A phenylalanine, exposed on a strand and within reach of several arginines, is the most distinctive residue of the site studied here. The target is a DUF736 domain-containing protein from Maricaulaceae, and the binder is a nanobody of 126 residues.

Target sequence: MSKIGNLKPTGPGDFWSDLRGDIRTLSFKANIRIAAISDPSANPDAPTHRVYVRDAEGEMMELGGAWKRDINRGPNAGDQFLSVTLDDPSFPHPLNFAVFKDGDVASATWRRRQEQSA

Starting nanobody: QVQLVESGGGLVQPGGSLRLSCAASGSDSIVSTMGWYRQAPGKQRELVAHIFLENNKKYADSVKGRFTISRDNAKNTVYLQMNSLKPEDTAVYYCNEVAYYDDDDDFFDLGAETSWGQGTQVTVSS

Predicted structure:
Amino acid sequence: MSKIGNLKPTGPGDFWSDLRGDIRTLSFKANIRIAAISDPSANPDAPTHRVYVRDAEGEMMELGGAWKRDINRGPNAGDQFLSVTLDDPSFPHPLNFAVFKDGDVASATWRRRQEQSA
Amino acid sequence: QVQLVESGGGLVQPGGSLRLSCAASGSDSIVSTMGWYRQAPGKQRELVAHIFLENNKKYADSVKGRFTISRDNAKNTVYLQMNSLKPEDTAVYYCNEVAYYDDDDDFFDLGAETSWGQGTQVTVSS
């Protein structure tokens, strides 16, 4: 796995309501905000969060979505995480990563997706 | 396959210290919990300590304040610093990893795989 960022909760609400921090890969560096959607869809395929990135003018622009999910197995069963997707016309492929709670802060982790086992 | 290689066990006097290491290889998980279990003769295997990421640590009550778990993610290695050792700490210590994987067919559900090391003997004797 690769750690590509750190985020912290901000403002009122629970840990997952409003997260801010930095994402850094070799070719991409951004200050991001992951904000819970205040009236989320009942559709489980719809995102639970919007993801914003600060542009060159200093304005926050929506660049992706996130889905809050449960960890169902192992010693961390019952905890939650975010699946995050960012995409932009300048990206050759969408950037997919996960956000996990690490004490009072959050870590963004990435790895290349595995093929399904036969 | 994930392989766990333990080191650092041995014989030590009461009040002494040891540092166990466990290096994981072959893992390509998105995140994992690593830790240490121990089994004394005639007893069931019990959790000693585990760590998720860097700051989510859990300890058995019997070792709190004496043992410290830590992790070097660059080396994929977990450490157990054991201080103020007592004869009741005598056991075989096993490294453990629960590796979480994303599924290509279900991006939002994590699979988990459990791996165990071969064990390293810790003996605390005067």
């Amino acid at each position: 796995m690769s750690k590509i960022g750190n985020l912290k909760p901000t403002g009122p609400g629970d840990f997952w309501s409003d997260l801010r921090g930095d994402i850094r890969t070799l070719s991409f560096k951004a200050n991001i905000r992951i904000a819970a959607i205040s009236d989320p869809s009942a559709n489980p395929d719809a995102p639970t969060h919007r993801v914003y990135v600060r542009d060159a003018e200093g304005e926050m622009m929506e660049l992706g979505g996130a889905w809050k999910r449960d960890i169902n197995r192992g010693p961390n069963a019952g905890d939650q995480f975010l699946s995050v997707t960012l995409d932009d016309p300048s990206f050759p492929h969408p950037l997919n990563f996960a956000v996990f709670k690490d004490g009072d802060v959050a870590s963004a982790t990435w790895r290349r997706r595995q093929e399904q086992s036969a | 396959q994930v392989q766990l290689v333990e080191s650092g066990g041995g014989l030590v006097q009461p009040g002494g210290s040891l540092r166990l290491s466990c290096a994981a290889s072959g893992s390509d998980s998105i995140v994992s919990t690593m830790g240490w279990y121990r089994q004394a003769p005639g007893k069931q295997r019990e959790l000693v300590a585990h760590i998720f990421l860097e700051n989510n640590k859990k300890y058995a009550d019997s070792v709190k304040g004496r043992f410290t778990i830590s992790r070097d993610n660059a080396k994929n290695t977990v450490y157990l610093q054991m201080n103020s050792l007592k004869p009741e700490d005598t056991a075989v210590y096993y490294c453990n990893e629960v590796a979480y994987y994303d599924d290509d067919d279900d991006f939002f559900d994590l699979g988990a795989e459990t791996s165990w090391g071969q064990g390293t003997q810790v003996t605390v004797s005067s």

Numbering runs sequentially along each chain and follows no antibody scheme. All structures, and all verdicts on whether a change helps, harms or preserves binding, come from computation rather than measurement.

In the starting model, the target's Phe100 is surrounded by the binder's Ile30 and Val31 (CDR1), Phe52 and Leu53 (CDR2), and Leu110 (CDR3). Each candidate alters the current lead, initially this starting design.

## N55L in CDR2

The predicted effect of N55L is improved target engagement. Leucine gives up the asparagine's side-chain hydrogen bond to target Asp102 but keeps the backbone bond and the packing, while binder Ile30 gains contact with target Trp110. The lost bond thus appears dispensable. This candidate becomes the current lead.

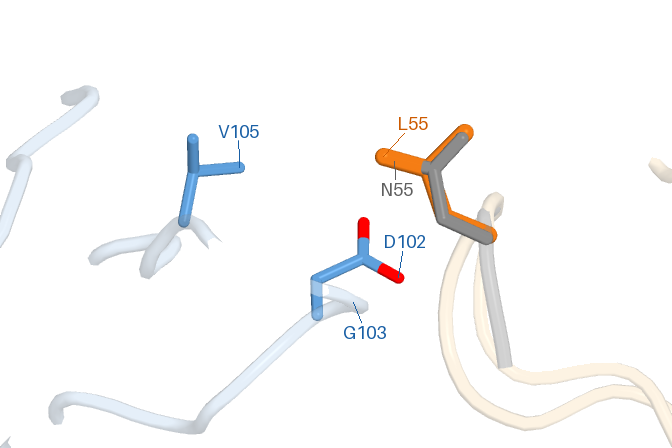
N55L beside target Asp102, Gly103 and Val105, with the old side chain gray, the new one orange and target residues blue. Throughout, dashed lines are the polar contacts of just the one model drawn; the text counts only contacts that most of the models share.

## S29T in CDR1

Through S29T, the binder's predicted affinity falls. Serine only grazes target Met1 and Arg111, whereas threonine hydrogen-bonds to the Met1 backbone. Elsewhere, however, binder Asp102 loses its salt bridge to target Arg113, which may outweigh the gain.

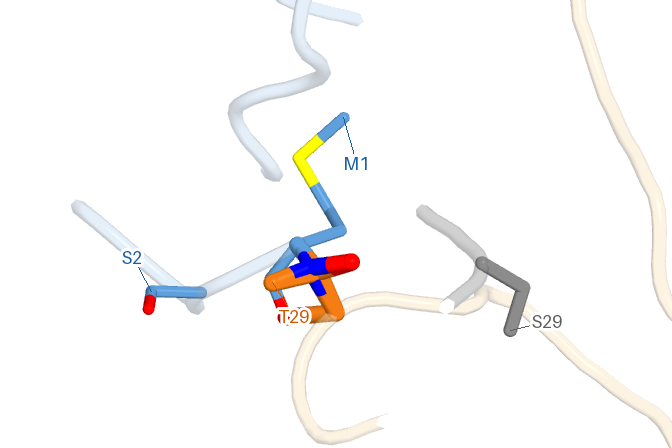
S29T near target Met1 and Ser2, with the old binder laid onto the new pose.

## Y101E in CDR3

As for Y101E, the binder ends up binding worse in the model. Glutamate turns a marginal contact with target Arg111 into a salt bridge, but the binder's Tyr100, Asp102 and Phe107 lose interactions with target Arg73, Arg113 and Arg69, respectively. The new charge pair seems to come at the expense of the surrounding loop.

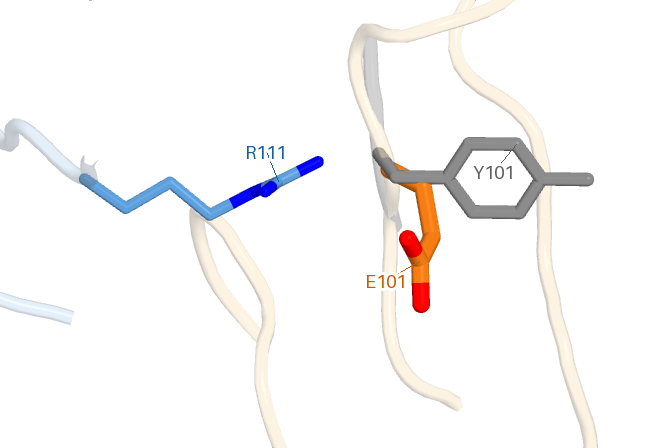
Y101E and target Arg111.

## F52G in CDR2

The computed effect of F52G, judged against the current lead, is a large reduction in binding. The phenylalanine rests against target Asn76 and Phe100; with glycine, no bound arrangement can be predicted reliably. Removing the ring probably leaves a cavity and loosens the CDR2 backbone.

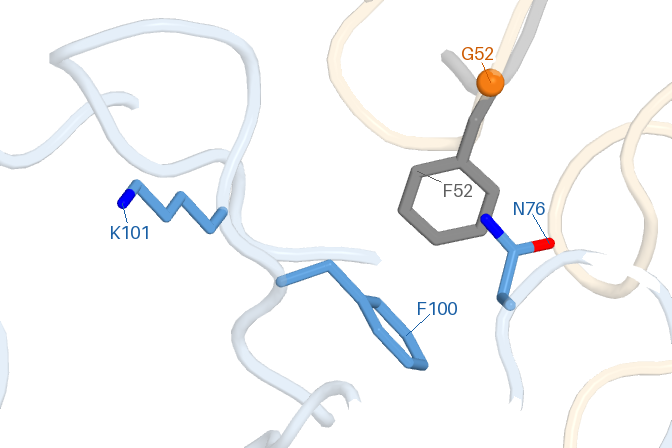
F52G near target Asn76, Phe100 and Lys101, with the variant laid onto the earlier design's pose.

## F108W in CDR3

With F108W, the binder is expected to bind more tightly. In the current lead, the phenylalanine contacts target Pro44. Tryptophan instead lies against target Trp67 and Arg69, and its backbone hydrogen-bonds to Asn72. Binder Asp103 also gains a salt bridge to target Arg111 and contacts with Gln114. The broad indole plausibly suits these aromatic and cationic neighbours. The change is carried forward alongside N55L.

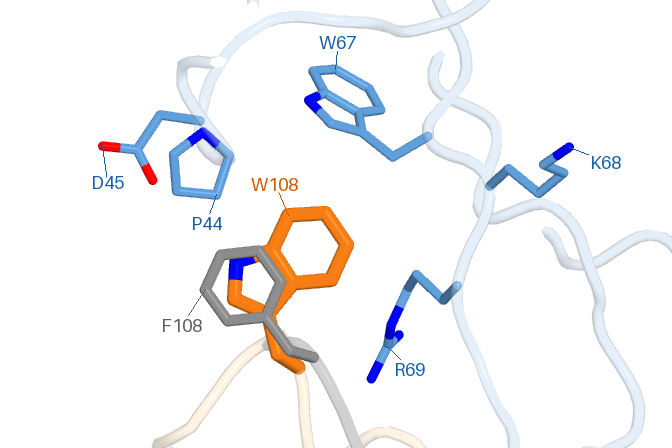
F108W among target Pro44, Trp67 and Arg69.

## S29P in CDR1

If S29P is introduced, predicted binding stays about the same. Proline preserves the backbone hydrogen bond that serine makes with target Met1 in the current lead. Binder Asp28 gains a bond to Met1 but loses its salt bridge to target Arg111, one of several exchanges that apparently balance. Serine is retained.

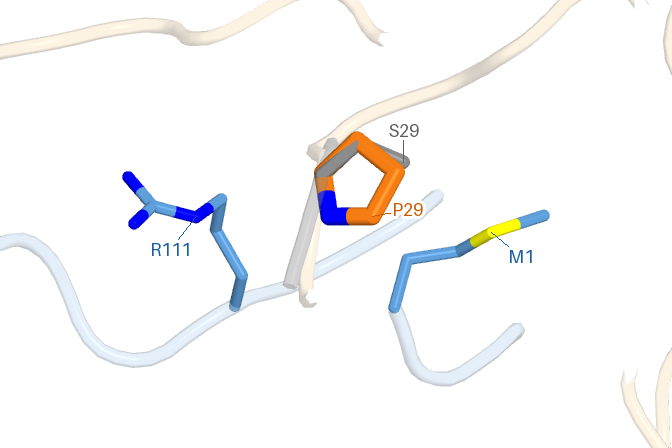
S29P beside target Met1 and Arg111.

## V98F in CDR3

V98F is predicted to reduce target engagement. Valine touches target Pro75, and phenylalanine extends this contact to Arg73 and Gly74. Yet binder Asp102 and Asp103 both lose their salt bridges to target Arg111, suggesting that the extra bulk displaces CDR3.

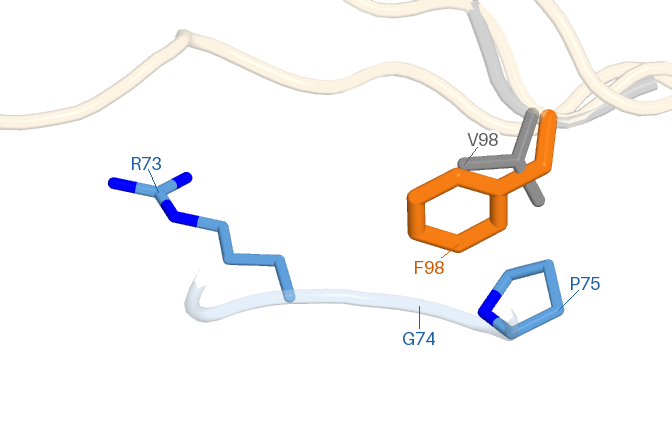
V98F against target Arg73, Gly74 and Pro75.

## D105H in CDR3

D105H makes the computed affinity fall sharply. Aspartate merely brushes target Gln116 and Ser117, while histidine settles against Arg113. The binder's Asp102 loses its salt bridge to target Arg111, and its Ile30 loses contact with Ala98. Negative charge near this arginine-rich tail may matter even without close contact.

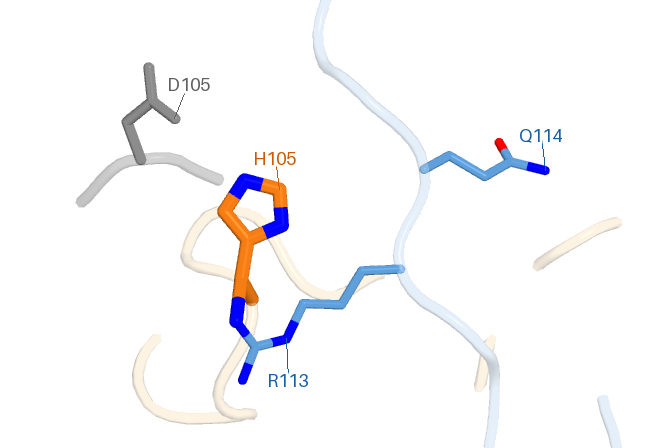
D105H near target Arg113 and Gln114, with the old binder laid onto the new pose.

## I30H in CDR1

As for I30H, the modelled binder ends up binding far worse. Isoleucine nestles among target Ala98, Phe100, Thr109, Trp110 and Arg111, with a backbone hydrogen bond to Thr109. Histidine only skims Met1, and neighbouring binder Asp28 loses its hold on Arg111. A polar ring seems ill suited to a niche that a branched aliphatic group fills.

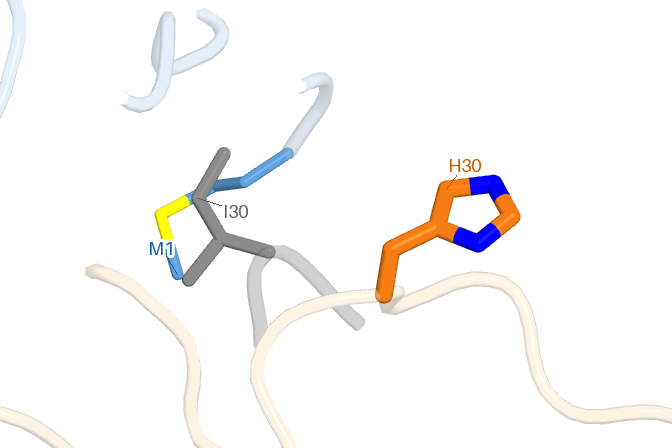
I30H and target Met1, with the old binder laid onto the new pose.

## D105E in CDR3

The predicted effect of D105E on binding is a reduction. Glutamate trades the aspartate's faint contacts for an equally faint one with target Arg113, and binder Asp103 loses hydrogen bonds to target Gln114 and Gln116. The penalty is smaller than with histidine, suggesting that charge helps but side-chain length also matters.

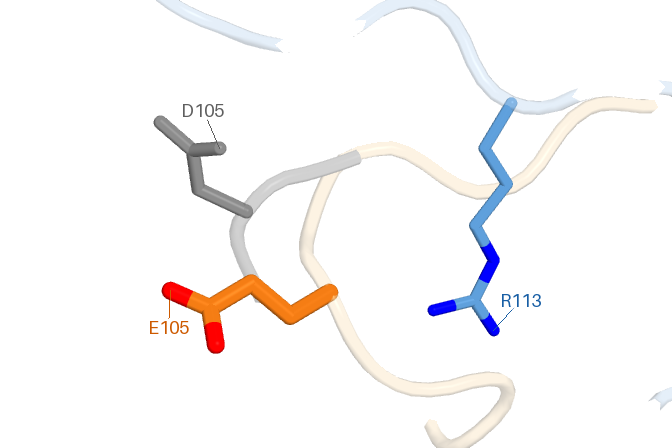
D105E near target Arg113, with the old binder laid onto the new pose.

## Y100L in CDR3

With Y100L, the binder is expected to bind much less tightly. Tyrosine lies against target Ile71, Arg73 and Asn76, hydrogen-bonding to the Arg73 backbone and to both the backbone and side chain of Asn76. Leucine keeps only the Ile71 contact, and some CDR1 contacts disappear too. This target loop evidently calls for polar bonding as well as nonpolar surface.

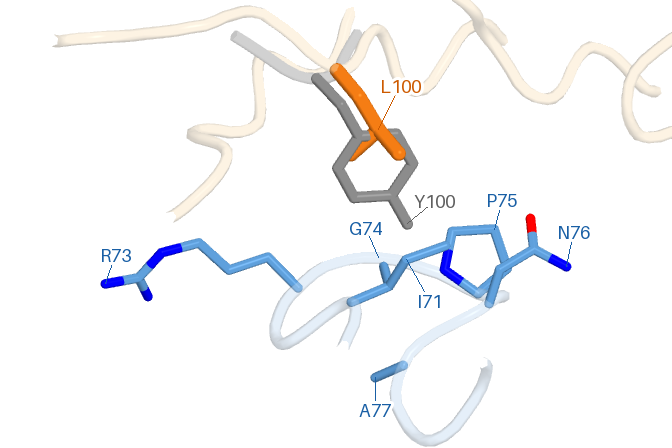
Y100L beside target Ile71, Arg73 and Asn76.

## D109W in CDR3

If D109W is introduced, modelled binding weakens greatly. Aspartate forms a salt bridge with target Arg73, whereas tryptophan finds no lasting partner. The binder repositions, and its Asp28 and Ser29 lose bonds to target Arg111 and Met1. Lost charge and added bulk may both contribute.

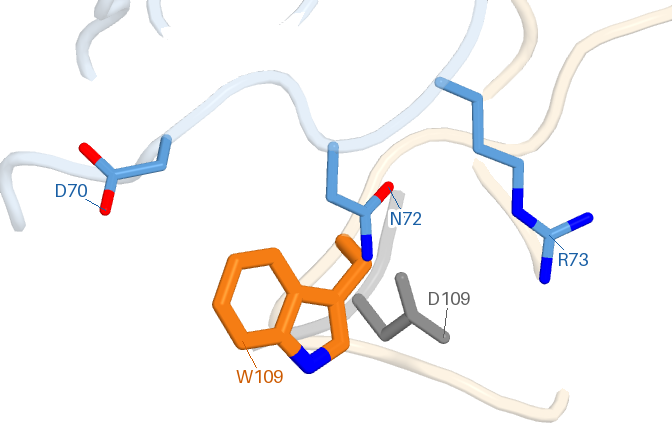
D109W near target Asp70, Asn72 and Arg73.

## V31F in CDR1

Target engagement is predicted to drop steeply with V31F. Valine contacts target Phe100, and phenylalanine additionally reaches Ile71 and Phe81. Although new contacts form elsewhere, binder Asp28 loses its bonds to target Arg111 and Ser29 its bond to Met1. The ring probably fits only by pushing CDR1 out of place.

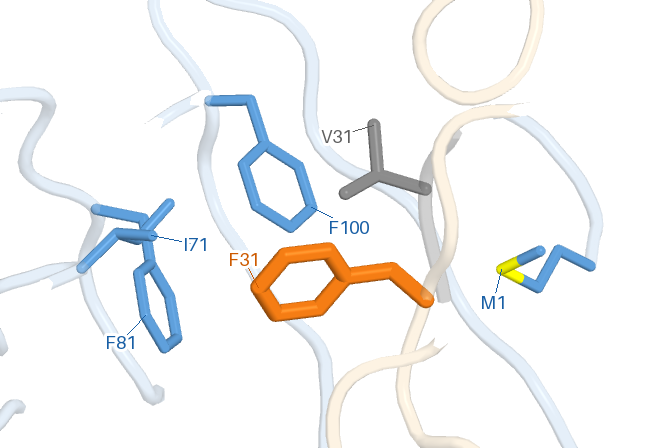
V31F among target Ile71, Phe81 and Phe100.

## N56Y in CDR2

Through N56Y, the expected affinity declines. Both residues make the same backbone hydrogen bond to target Asp102, so the ring adds no contact. Binder Leu53 loses touch with target Phe100, and binder Asp103 its bond to Gln116, though the local contacts do not reveal why.

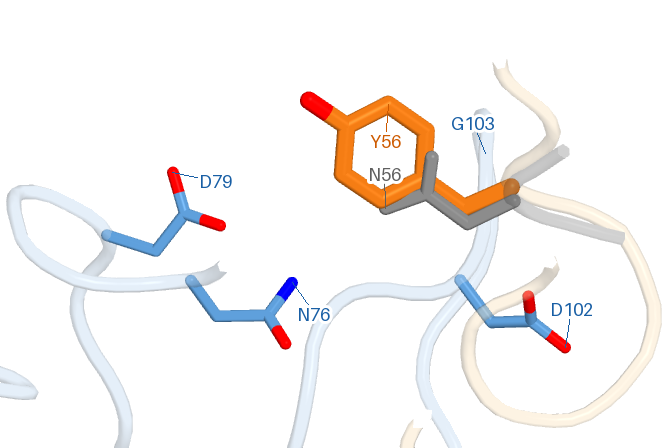
N56Y near target Asn76, Asp102 and Gly103.

## L110W in CDR3

As for L110W, the binder is computed to bind far worse. Leucine sits against target Phe81, while tryptophan also reaches Met1, Ala98 and Phe100. The binder moves on the target, and the bonds from its Asp28 and Ser29 to Arg111 and Met1 break. The indole likely intrudes on space that CDR1 needs.

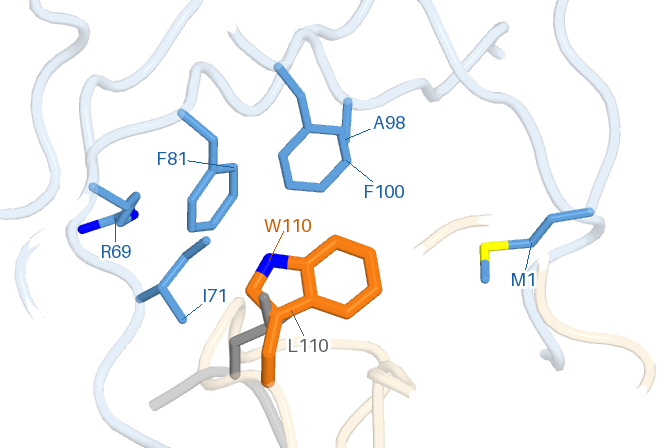
L110W among target Met1, Phe81, Ala98 and Phe100.

## L55M in CDR2

Judged against the current lead, L55M reduces predicted binding. Methionine reproduces leucine's packing and backbone bond with target Asp102, but binder Asn56 loses its own bond to that residue, and binder Asp103 its bond to target Gln116. Since leucine also outperforms asparagine, a branched nonpolar side chain may best steady this turn.

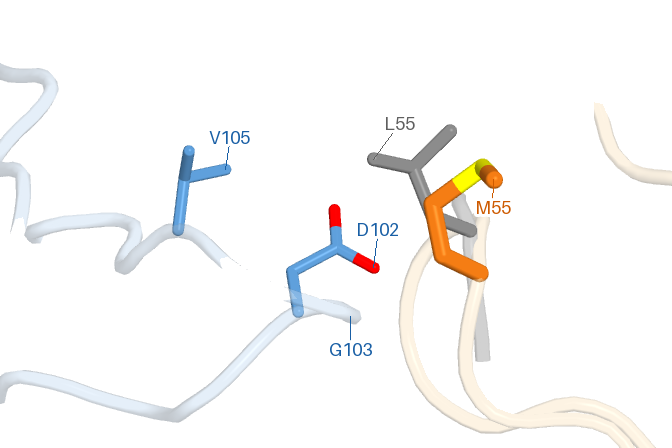
L55M beside target Asp102, Gly103 and Val105.

## D103F in CDR3

With D103F, the binder is expected to bind less tightly. Aspartate ties down the target's tail through a salt bridge to Arg111 and hydrogen bonds to Gln114 and Gln116. Phenylalanine abandons these and leans on target Arg73, against which binder Tyr100 no longer rests. The new packing appears a poor substitute for the polar network.

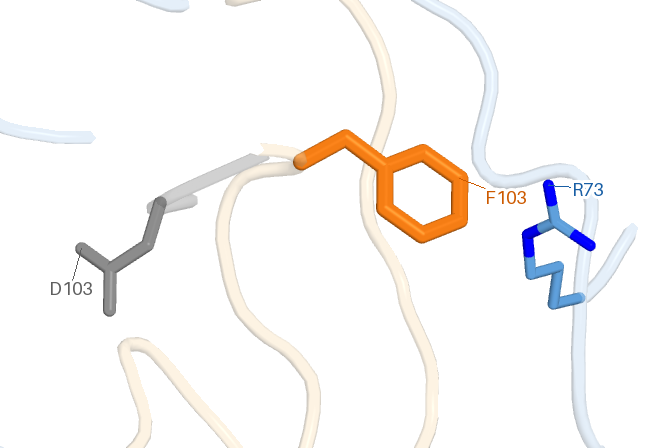
D103F and target Arg73, with the old binder laid onto the new pose.

## D105A in CDR3

If D105A is introduced, predicted binding weakens severely. Alanine makes no persistent contact in place of the aspartate's light ones, and binder Asp103 loses interactions with target Gln114 and Gln116. Histidine and alanine both cost more than glutamate, which supports a role for charge, although direct contacts explain little here.

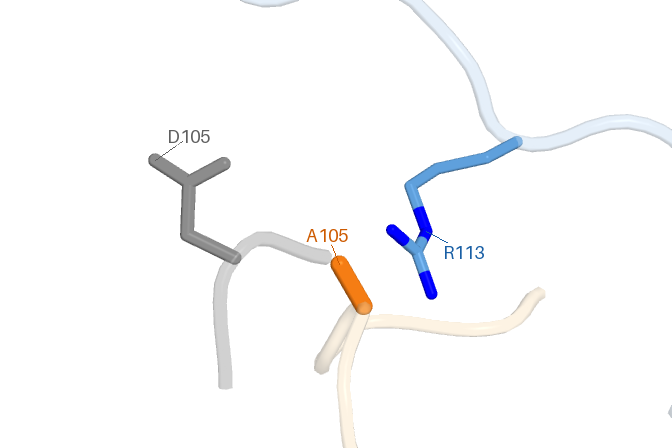
D105A near target Arg113, with the old binder laid onto the new pose.

## What the target asks of a binder

The best design is N55L + F108W. It is predicted to bind far better than the starting nanobody, with a confidently modelled interface.

Final sequence: QVQLVESGGGLVQPGGSLRLSCAASGSDSIVSTMGWYRQAPGKQRELVAHIFLELNKKYADSVKGRFTISRDNAKNTVYLQMNSLKPEDTAVYYCNEVAYYDDDDDFWDLGAETSWGQGTQVTVSS

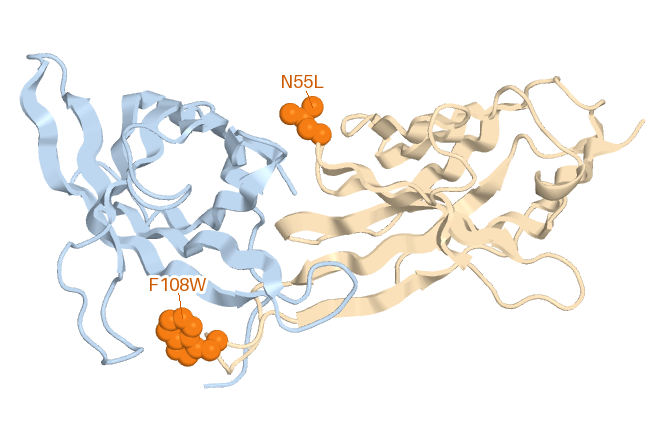
The final complex, with the target pale blue, the binder pale orange and the side chains that differ from the start as orange spheres.

The predictions favor a closely fitted nonpolar centre. The binder's Ile30, Val31, Phe52 and Leu53 gather around target Phe100, with Leu110 on target Phe81 and Val98 on Pro75. Position 30 favors an aliphatic side chain, position 52 its ring, and positions 31, 98 and 110 their modest size.

Around this centre, the models favor binder Tyr100 for bonding to the target's Arg73–Asn76 loop, Trp108 against target Trp67 and Arg69, and Leu55 beside target Asp102. Binder aspartates 28, 102, 103 and 109 pair with the target's Arg111, Arg113 and Arg73, and aspartate is preferred at 105 despite scant contact. Binder position 29 tolerates proline as well as serine.

The changes to avoid are those that crowd or hollow out the centre, remove the negative charges of CDR3, or win a local contact while breaking established ones. Against this target, the predictions favor additions that leave CDR1 seated and the CDR3 salt bridges intact.